# A minibinder against the ribonuclease P protein of Thermoflavifilum

The target was the protein component of ribonuclease P from Thermoflavifilum, part of the enzyme that trims the 5′ ends of precursor transfer RNAs. Its binding site spanned helices, strands and loops, mixing nonpolar side chains with many lysines and arginines.

Target sequence: MPVRYTFKKAERLKKRRLIEQLFAQGRSFSHPPLRVYYSIHPVTDQHHVAYPAQVAFAVPGKYFRKATQRNRIKRLLREAYRLQKHELYDYLRQQGMALHWMIIYQGKEMPTFEEIQQKMQAVMLRMRQIQEK

Starting sequence of the 93-residue binder: MKAILKRYGNKIYILVPAAFGDEEVEYYLTFFYDLEDKEWTQIEPESDDPDEDVDEEELEEEFDYDKILEKIEKAVKDSKSFDEPVTIDIDLD

The predicted pose of the binder on its target:
Amino acid sequence: MPVRYTFKKAERLKKRRLIEQLFAQGRSFSHPPLRVYYSIHPVTDQHHVAYPAQVAFAVPGKYFRKATQRNRIKRLLREAYRLQKHELYDYLRQQGMALHWMIIYQGKEMPTFEEIQQKMQAVMLRMRQIQEK
Amino acid sequence: MKAILKRYGNKIYILVPAAFGDEEVEYYLTFFYDLEDKEWTQIEPESDDPDEDVDEEELEEEFDYDKILEKIEKAVKDSKSFDEPVTIDIDLD
């Protein structure tokens, strides 16, 4: 059966308040070349039942001076995320948890999609092992 | 064009309201600067309309991101406090 690998606007971390809270109080880990900032908490509204995670993608500009380079990296991250998010969402729903996070590519060279896919998989697995506080 | 800067711990959150032509602000170009790593990071831009897809290539063709980021980095390196929101002018040619 066809699986729809969409990425809806409701899945984007875009509210200023949530991004600010992530920077002020969030936790982080590194799985090079990816760095992750995240905040995880119990579900408190119906939006998170349908969309248990909101994510933002970010690229440092120091090693990627051209807009096309940065946009390609973000597109690779979105594609890998879109293809792999469903097991994470099922986990979050089962645990009654909501996730706000930012995934940052901190490598110095343009990645391949295969590298991004592999590293995203590791990040997704680690996120399913994090306990709420 | 203006940038709004606010410090959160060791990070400075940066918003650049933007619009095509002389229209009202339609987009927020977003970044953060890590004060420990001394490095800025571009976050995906946001639209003021939650239903609109953001075409990042179109935004970067319209707005000179390299010049924006150069001016932001210089302002941050000039050792200003951003504990309160600060607005700076970004003059693009």
């Amino acid at each position: 059966m066809p699986v729809r690998y969409t990425f809806k606007k409701a899945e984007r971390l875009k509210k200023r308040r949530l991004i600010e809270q992530l920077f002020a109080q969030g936790r982080s880990f590194s799985h090079p070349p990816l760095r992750v900032y995240y905040s995880i908490h119990p579900v408190t509204d119906q939006h998170h039942v349908a969309y248990p995670a909101q994510v933002a993608f970010a690229v440092p500009g120091k090693y990627f001076r051209k807009a096309t380079q940065r946009n390609r990296i973000k597109r690779l991250l979105r594609e890998a995320y879109r293809l792999q998010k469903h097991e994470l969402y099922d986990y979050l729903r089962q645990q009654g948890m909501a996730l706000h996070w930012m995934i940052i590519y901190q490598g110095k060279e343009m990645p391949t999609f295969e590298e991004i896919q592999q590293k995203m998989q590791a990040v997704m697995l680690r996120m399913r092992q994090i306990q709420e506080k | 064009m203006k940038a709004i800067l606010k410090r959160y711990g060791n990070k400075i959150y940066i918003l650049v309201p933007a619009a095509f032509g002389d229209e009202e602000v339609e987009y927020y170009l977003t970044f953060f600067y890590d004060l420990e790593d001394k490095e800025w990071t571009q976050i995906e831009p946001e639209s003021d309309d939650p239903d609109e897809d953001v075409d990042e290539e179109e935004l970067e063709e319209e707005f000179d991101y390299d010049k924006i980021l150069e001016k932001i980095e210089k302002a941050v390196k000039d050792s200003k406090s951003f504990d309160e929101p600060v607005t700076i002018d970004i003059d693009l040619d």

All structures and outcomes here reflect how a model saw the interface, and none was measured in a laboratory.

In the starting complex, the binder's first three strands lay against the target's Ile19, Glu20, Phe23, Tyr37 and Ile104. Its fourth strand ran alongside target residues 57 to 61, and the acidic loop and helix that followed faced basic target residues. Each variant was made from, and compared with, the best design up to that point, called the parent sequence.

## The fourth strand and its neighbors

Trp40Phe was predicted to leave binding about the same, and the parent sequence was kept. The binder's Trp40 had rested on target Gly61 and shared a backbone hydrogen bond with it, whereas phenylalanine only grazed Pro60 and Gly61. Backbone bonds to the target's Val59 and Phe57 also disappeared, while binder Asp34 gained a hydrogen bond to Tyr37 and Asp53 a salt bridge to Arg12. These gains may have offset the looser strand pairing.

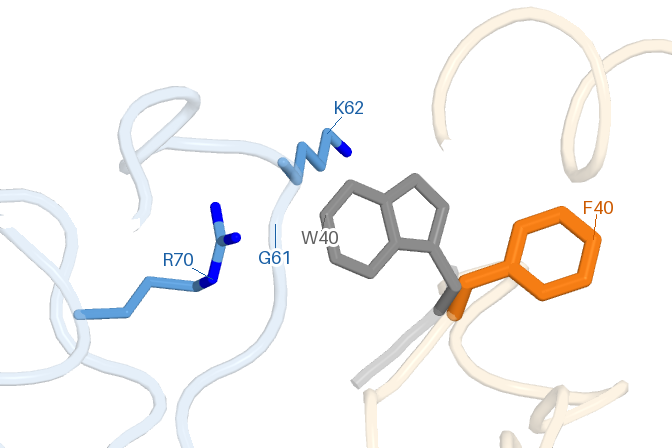
Trp40Phe near target Gly61, Lys62 and Arg70, with the old side chain in gray, the new one in orange and target residues in blue. In every panel, a dashed line is a polar contact in that particular model; the text goes by what most predictions agree on, which may be fewer bonds.

Phe32Val + Gln42Asn + Pro45Gln was predicted to impair binding severely. On the binder's third strand, Phe32 had packed against target Phe23 and Ile104. Gln42 had bonded to the Val59 backbone and to Arg70 and Lys74, and Pro45, in the loop, had made little contact. The model could not place this variant reliably. Shorter side chains at 32 and 42 might have fallen short of their partners, but no single mutation could be blamed.

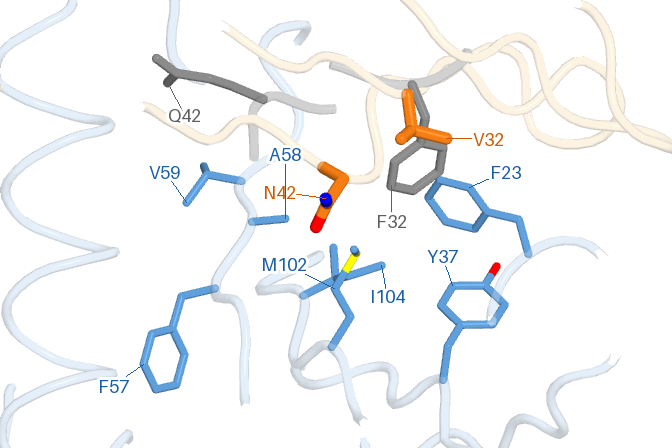
Gln42Asn and Phe32Val, overlaid on the parent's pose, with target Phe23, Tyr37, Val59 and Ile104.

Trp40Gln was expected to reduce affinity sharply, and its position on the target was uncertain. Glutamine can make the same backbone hydrogen bond to Gly61 as tryptophan, so that contact alone did not explain the result. Since phenylalanine had been tolerated, an aromatic ring here may have helped support the binder's own sheet.

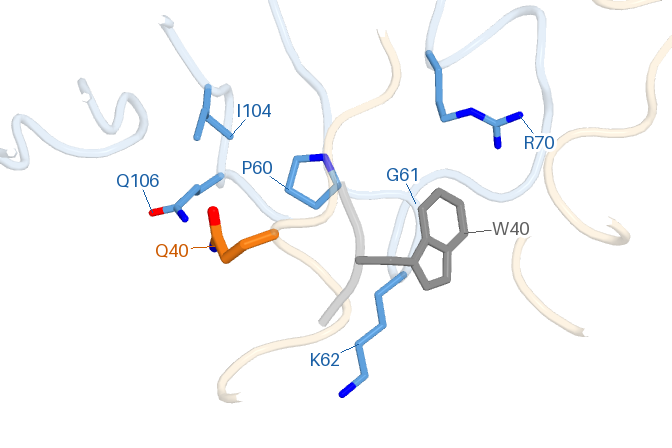
Trp40Gln, overlaid on the parent's pose, with target Pro60, Gly61 and Lys62.

With Gln42Glu + Tyr65Asp + Leu69Arg, predicted binding was essentially unchanged, and the mutations were not retained. Glu42 kept the backbone bond to target Val59 and replaced glutamine's hydrogen bonds to Arg70 and Lys74 with salt bridges. In the binder's second helix, Asp65 formed a salt bridge with Arg70, which tyrosine had only brushed. However, Arg69 brought a positive charge against the target's Arg65, where leucine had made no steady contact, and binder Glu56 lost its bridge to Lys74. Gains and losses plausibly canceled.

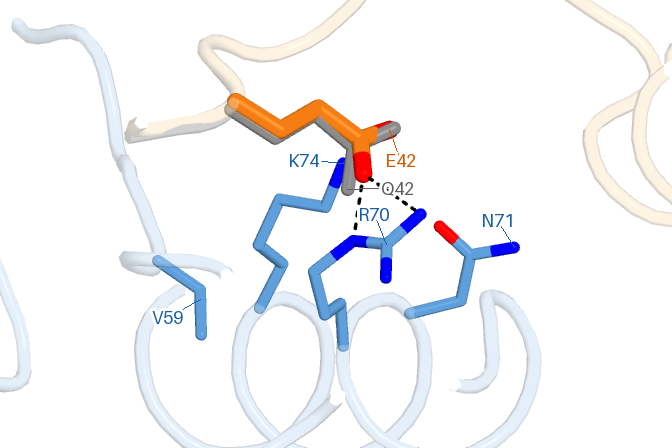
Gln42Glu with target Val59, Arg70, Asn71 and Lys74.

Trp40Glu + Gln42Trp + Glu56Trp was predicted to impair binding greatly, and no dependable complex emerged. The variant removed the aromatic ring beside target Gly61. It also put bulky tryptophans in place of Gln42 and, in the first helix, Glu56, both polar partners of the target's Lys74. Any of these changes could have been responsible.

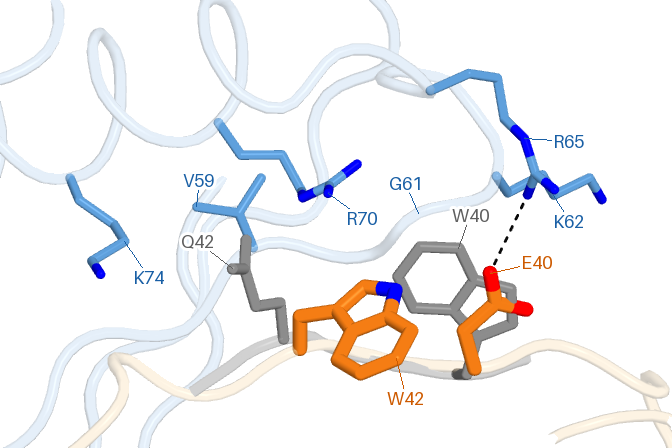
Gln42Trp and Trp40Glu with target Val59, Gly61, Arg70 and Lys74.

Phe32Tyr + Gln42Met + Glu56Leu was expected to reduce affinity, again without a trustworthy placement. Tyrosine added a hydroxyl to the ring that had packed on target Phe23 and Ile104. Methionine and leucine could not reproduce the side-chain hydrogen bonds and salt bridge to Arg70 and Lys74. A mismatch in polarity was plausible at either site.

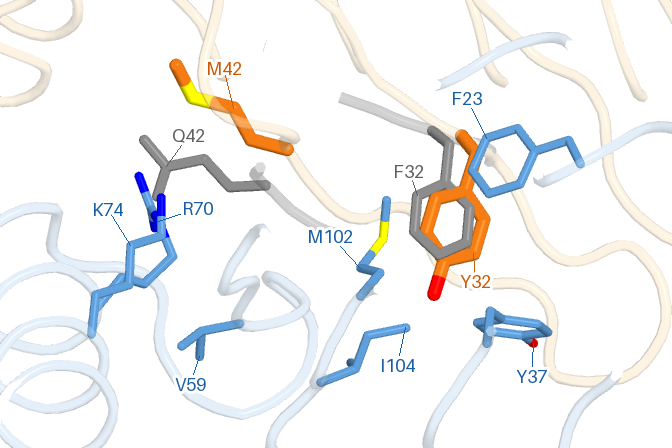
Gln42Met and Phe32Tyr with target Phe23, Arg70, Lys74 and Ile104.

## The first helix and the face of the sheet

Glu56Asn was predicted to impair binding, leaving the arrangement of the complex in doubt. The binder's glutamate had formed a salt bridge with target Lys74, and asparagine is both shorter and neutral. This single mutation suggested that Lys74 needed an acidic partner. The earlier variant that lost this bridge without penalty had supplied another through Glu42.

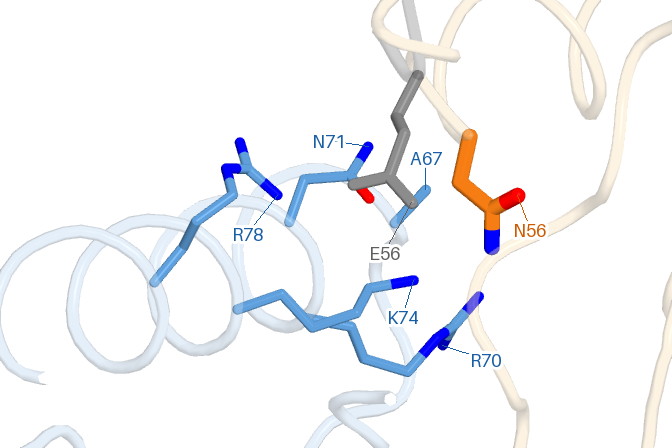
Glu56Asn with target Arg70, Asn71, Lys74 and Arg78.

For Phe32Arg, the expected reduction in affinity was large, and the model did not settle on a binding mode. A flexible, charged side chain replaced the ring that had lain against target Phe23 and Ile104. Burying a charge in such a nonpolar patch is costly, which probably contributed.

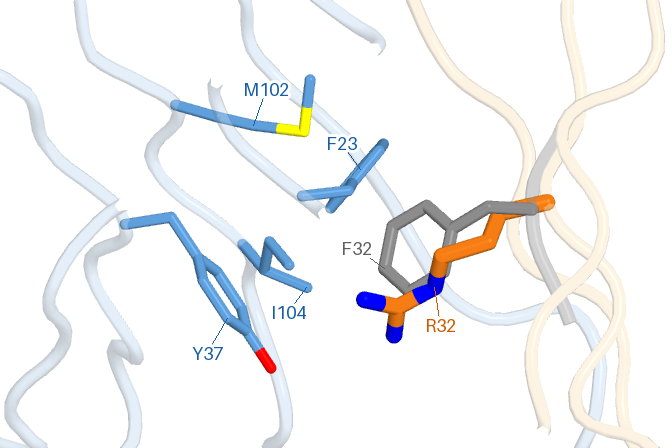
Phe32Arg with target Phe23, Tyr37, Met102 and Ile104.

Lys11Ile was predicted to improve binding greatly, and this variant became the parent sequence. On the binder's second strand, lysine had packed against target Phe23 and Tyr37, and isoleucine kept the same partners. The gain therefore seemed to come from the character of the side chain: isoleucine is nonpolar, suits a β-strand and brings no positive charge to a basic target.

The surrounding contacts changed too. Binder Phe32 now reached Tyr37, Lys6 formed a salt bridge with Glu20, and Asp34 formed one with Arg35. Meanwhile the fourth strand loosened, with Trp40 losing its backbone bond to Gly61 and Thr41 leaving Ala58 and Val59.

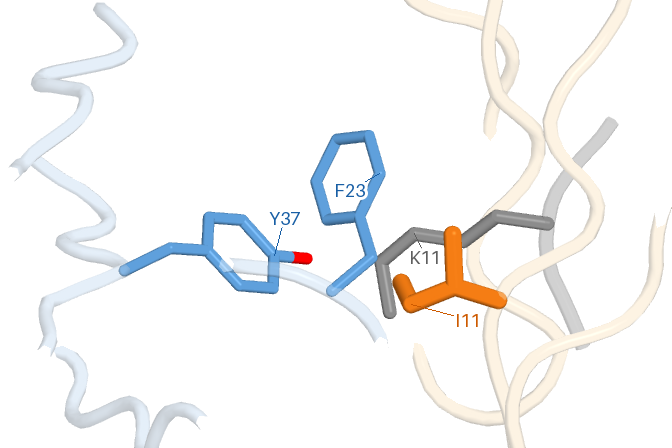
Lys11Ile with target Phe23 and Tyr37.

## The acidic loop and the strand before it

Glu46Leu was expected to reduce affinity relative to this new parent. The loop glutamate had formed a salt bridge with target Arg16, whereas leucine simply packed against Lys14, Arg16 and Ile19. The fourth strand regained its contacts with Gly61 and Ala58, but Ile11 and Phe32 both left Tyr37. Broader nonpolar contact in the loop apparently did not repay these losses.

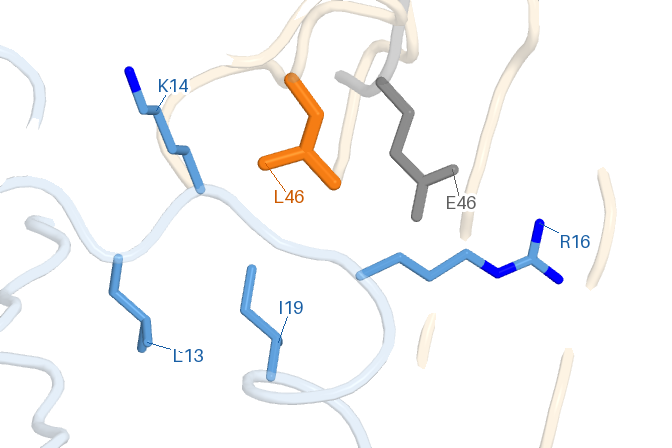
Glu46Leu with target Lys14, Arg16 and Ile19.

Glu39Asp + Gln42Glu + Glu44Asp was predicted to impair binding. Binder residue 39 traded packing on target Pro60 for contact with Lys62, including a hydrogen bond to its backbone. Glu42 formed a salt bridge with Arg70, which glutamine had only lightly touched in this parent. The shorter Asp44, however, lost glutamate's bridges to Arg12 and Lys14 and merely skimmed Lys74. Phe32 also left Tyr37, and the individual effects could not be separated.

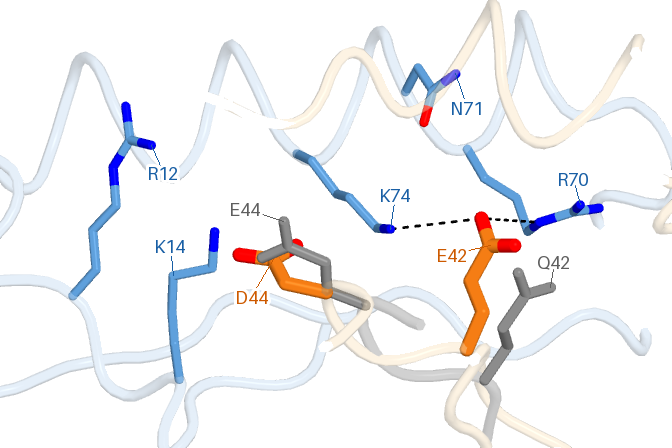
Gln42Glu and Glu44Asp with target Arg12, Lys14, Arg70 and Lys74.

Gln42Glu alone was expected to reduce affinity substantially. Locally it looked attractive, turning slight contacts into salt bridges with target Arg70 and Lys74 and a backbone bond to Val59. Across the interface, though, Ile11 and Phe32 lost Tyr37, and Lys6 lost Glu20. Tightening the fourth strand may have drawn the sheet away from more valuable contacts. The same mutation had been tolerated in a combination on the starting sequence, so its effect seemed to depend on context.

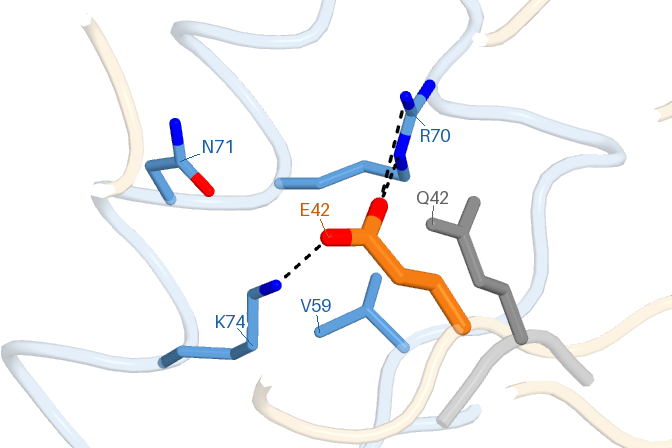
Gln42Glu with target Val59, Arg70, Asn71 and Lys74.

The prediction for Glu44Asp + Glu46Val + Glu57Asp was impaired binding. Asp44 exchanged its bridges to target Arg12 and Lys14 for one to Lys74, and Val46 packed on Lys14 and Arg16 without the former charge pairing. In the first helix, Asp57 gave up packing on Thr68 for faint contact with Asn71 and Arg75. Once more the fourth strand drew closer while Ile11 left Tyr37. The longer glutamates may have suited the reach to these target residues better.

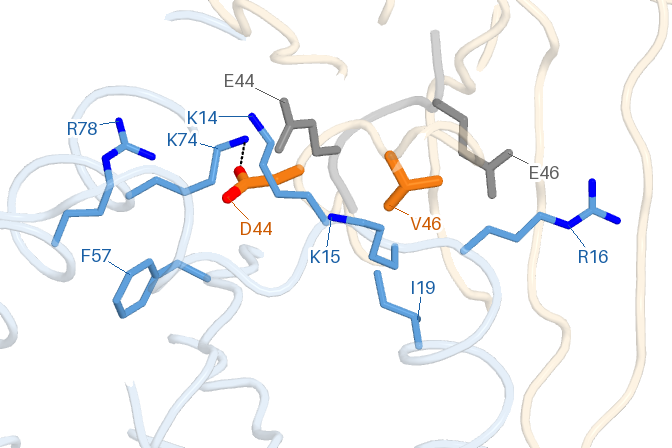
Glu44Asp and Glu46Val with target Lys14, Arg16 and Lys74.

## Around the rim of the interface

Tyr8Phe + Glu39Asp + Glu60Ile was predicted to impair binding markedly. On the binder's first strand, Tyr8 had hydrogen-bonded to target Glu20 and packed on Phe23 and Ala24, but phenylalanine touched only Glu20. Asp39 again moved from Pro60 to Lys62. In the first helix, Ile60 packed on Ala67, Thr68 and Asn71 but could not keep glutamate's salt bridge to Arg70. The whole binder shifted, losing the Ile11 and Phe32 contacts with Tyr37 and the Asp34 bridge to Arg35, so no mutation could be singled out.

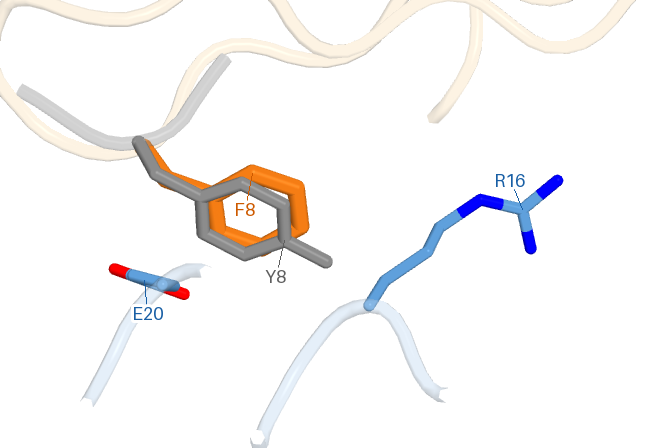
Tyr8Phe with target Arg16 and Glu20, the parent binder being overlaid on the variant's pose.

A steep reduction in affinity was expected from Glu52Pro. The binder's Glu52 had hydrogen-bonded through its backbone to target Lys14, whereas proline made no lasting contact. Neighboring Asp51 swapped a backbone bond to Lys9 for a salt bridge, Asp53 lost Arg12, and Phe32 lost Tyr37. Proline restricts the backbone and removed a negative charge here, so it may have disturbed the fit of the whole loop.

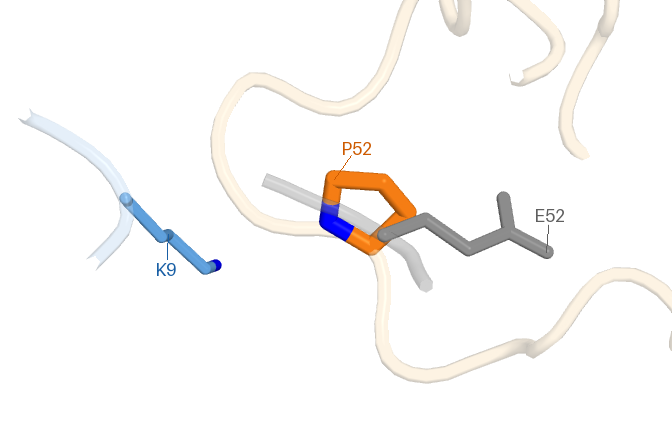
Glu52Pro with target Lys9.

Tyr8Phe + Thr30Arg + Trp40Phe was predicted to improve binding, and all three mutations were carried forward. Phe8 gave up the hydrogen bond to target Glu20 but this time kept its packing on Glu20, Phe23 and Ala24. On the third strand, where threonine had had no steady partner, the long Arg30 side chain reached the backbone of Lys14 and formed a hydrogen bond. Phe40, like the tryptophan it replaced, only grazed Pro60 and Gly61. The Arg30 bond was a plausible contributor, but no variant tested it alone.

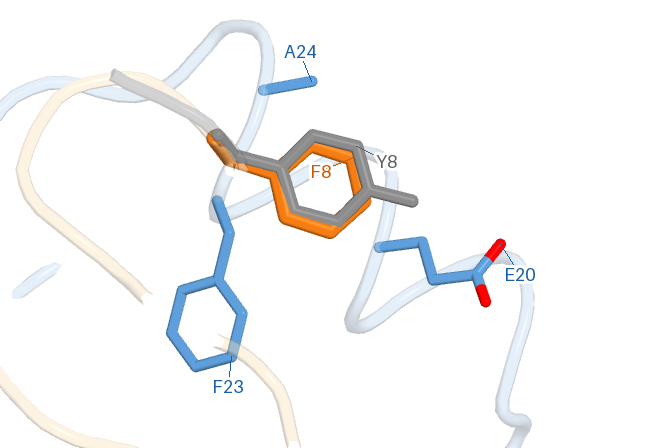
Tyr8Phe with target Glu20, Phe23 and Ala24.

## The whole interface

This last variant was the best overall. It differed from the start by Tyr8Phe + Lys11Ile + Thr30Arg + Trp40Phe and was predicted to bind far better, with a confidently modelled interface.

Final sequence: MKAILKRFGNIIYILVPAAFGDEEVEYYLRFFYDLEDKEFTQIEPESDDPDEDVDEEELEEEFDYDKILEKIEKAVKDSKSFDEPVTIDIDLD

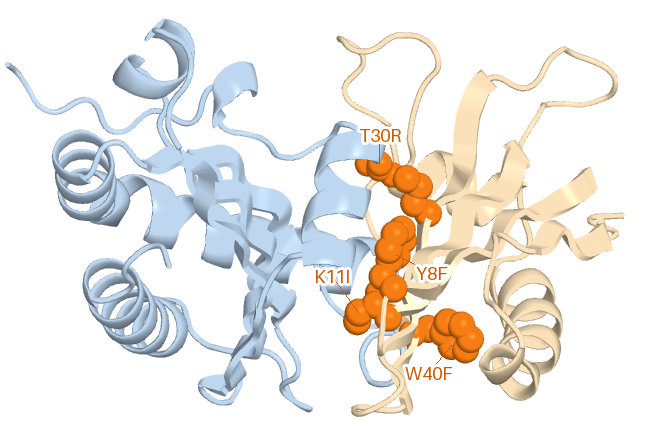
The final complex, with the target in pale blue, the binder in pale orange and side chains that differ from the start as orange spheres.

The predictions favored a nonpolar sheet face over the target's Ile19, Phe23, Tyr37, Met102 and Ile104. The binder supplied it with aromatic residues at 8, 13 and 32 and isoleucines at 11 and 43. Ile11 gave the clearest single gain, and charge at either 11 or 32 was disfavored. Position 40 appeared to need an aromatic ring despite making little contact.

Around this core, the predictions favored acidic side chains facing the target's basic residues: binder Glu44 and Asp53 at Arg12, Glu46 at Arg16, Glu56 at Lys74, Glu60 at Arg70, and Asp34 and Asp37 at Arg35. They argued against neutralizing Glu46 or Glu56 and against proline at 52. Extra acid was not automatically helpful, since neutral glutamine was preferred at 42 once Ile11 was in place. From that point, every variant that tightened the fourth strand while loosening contact with Tyr37 was predicted to bind less well, so the packing around Phe23 and Tyr37 appeared the most important feature to preserve.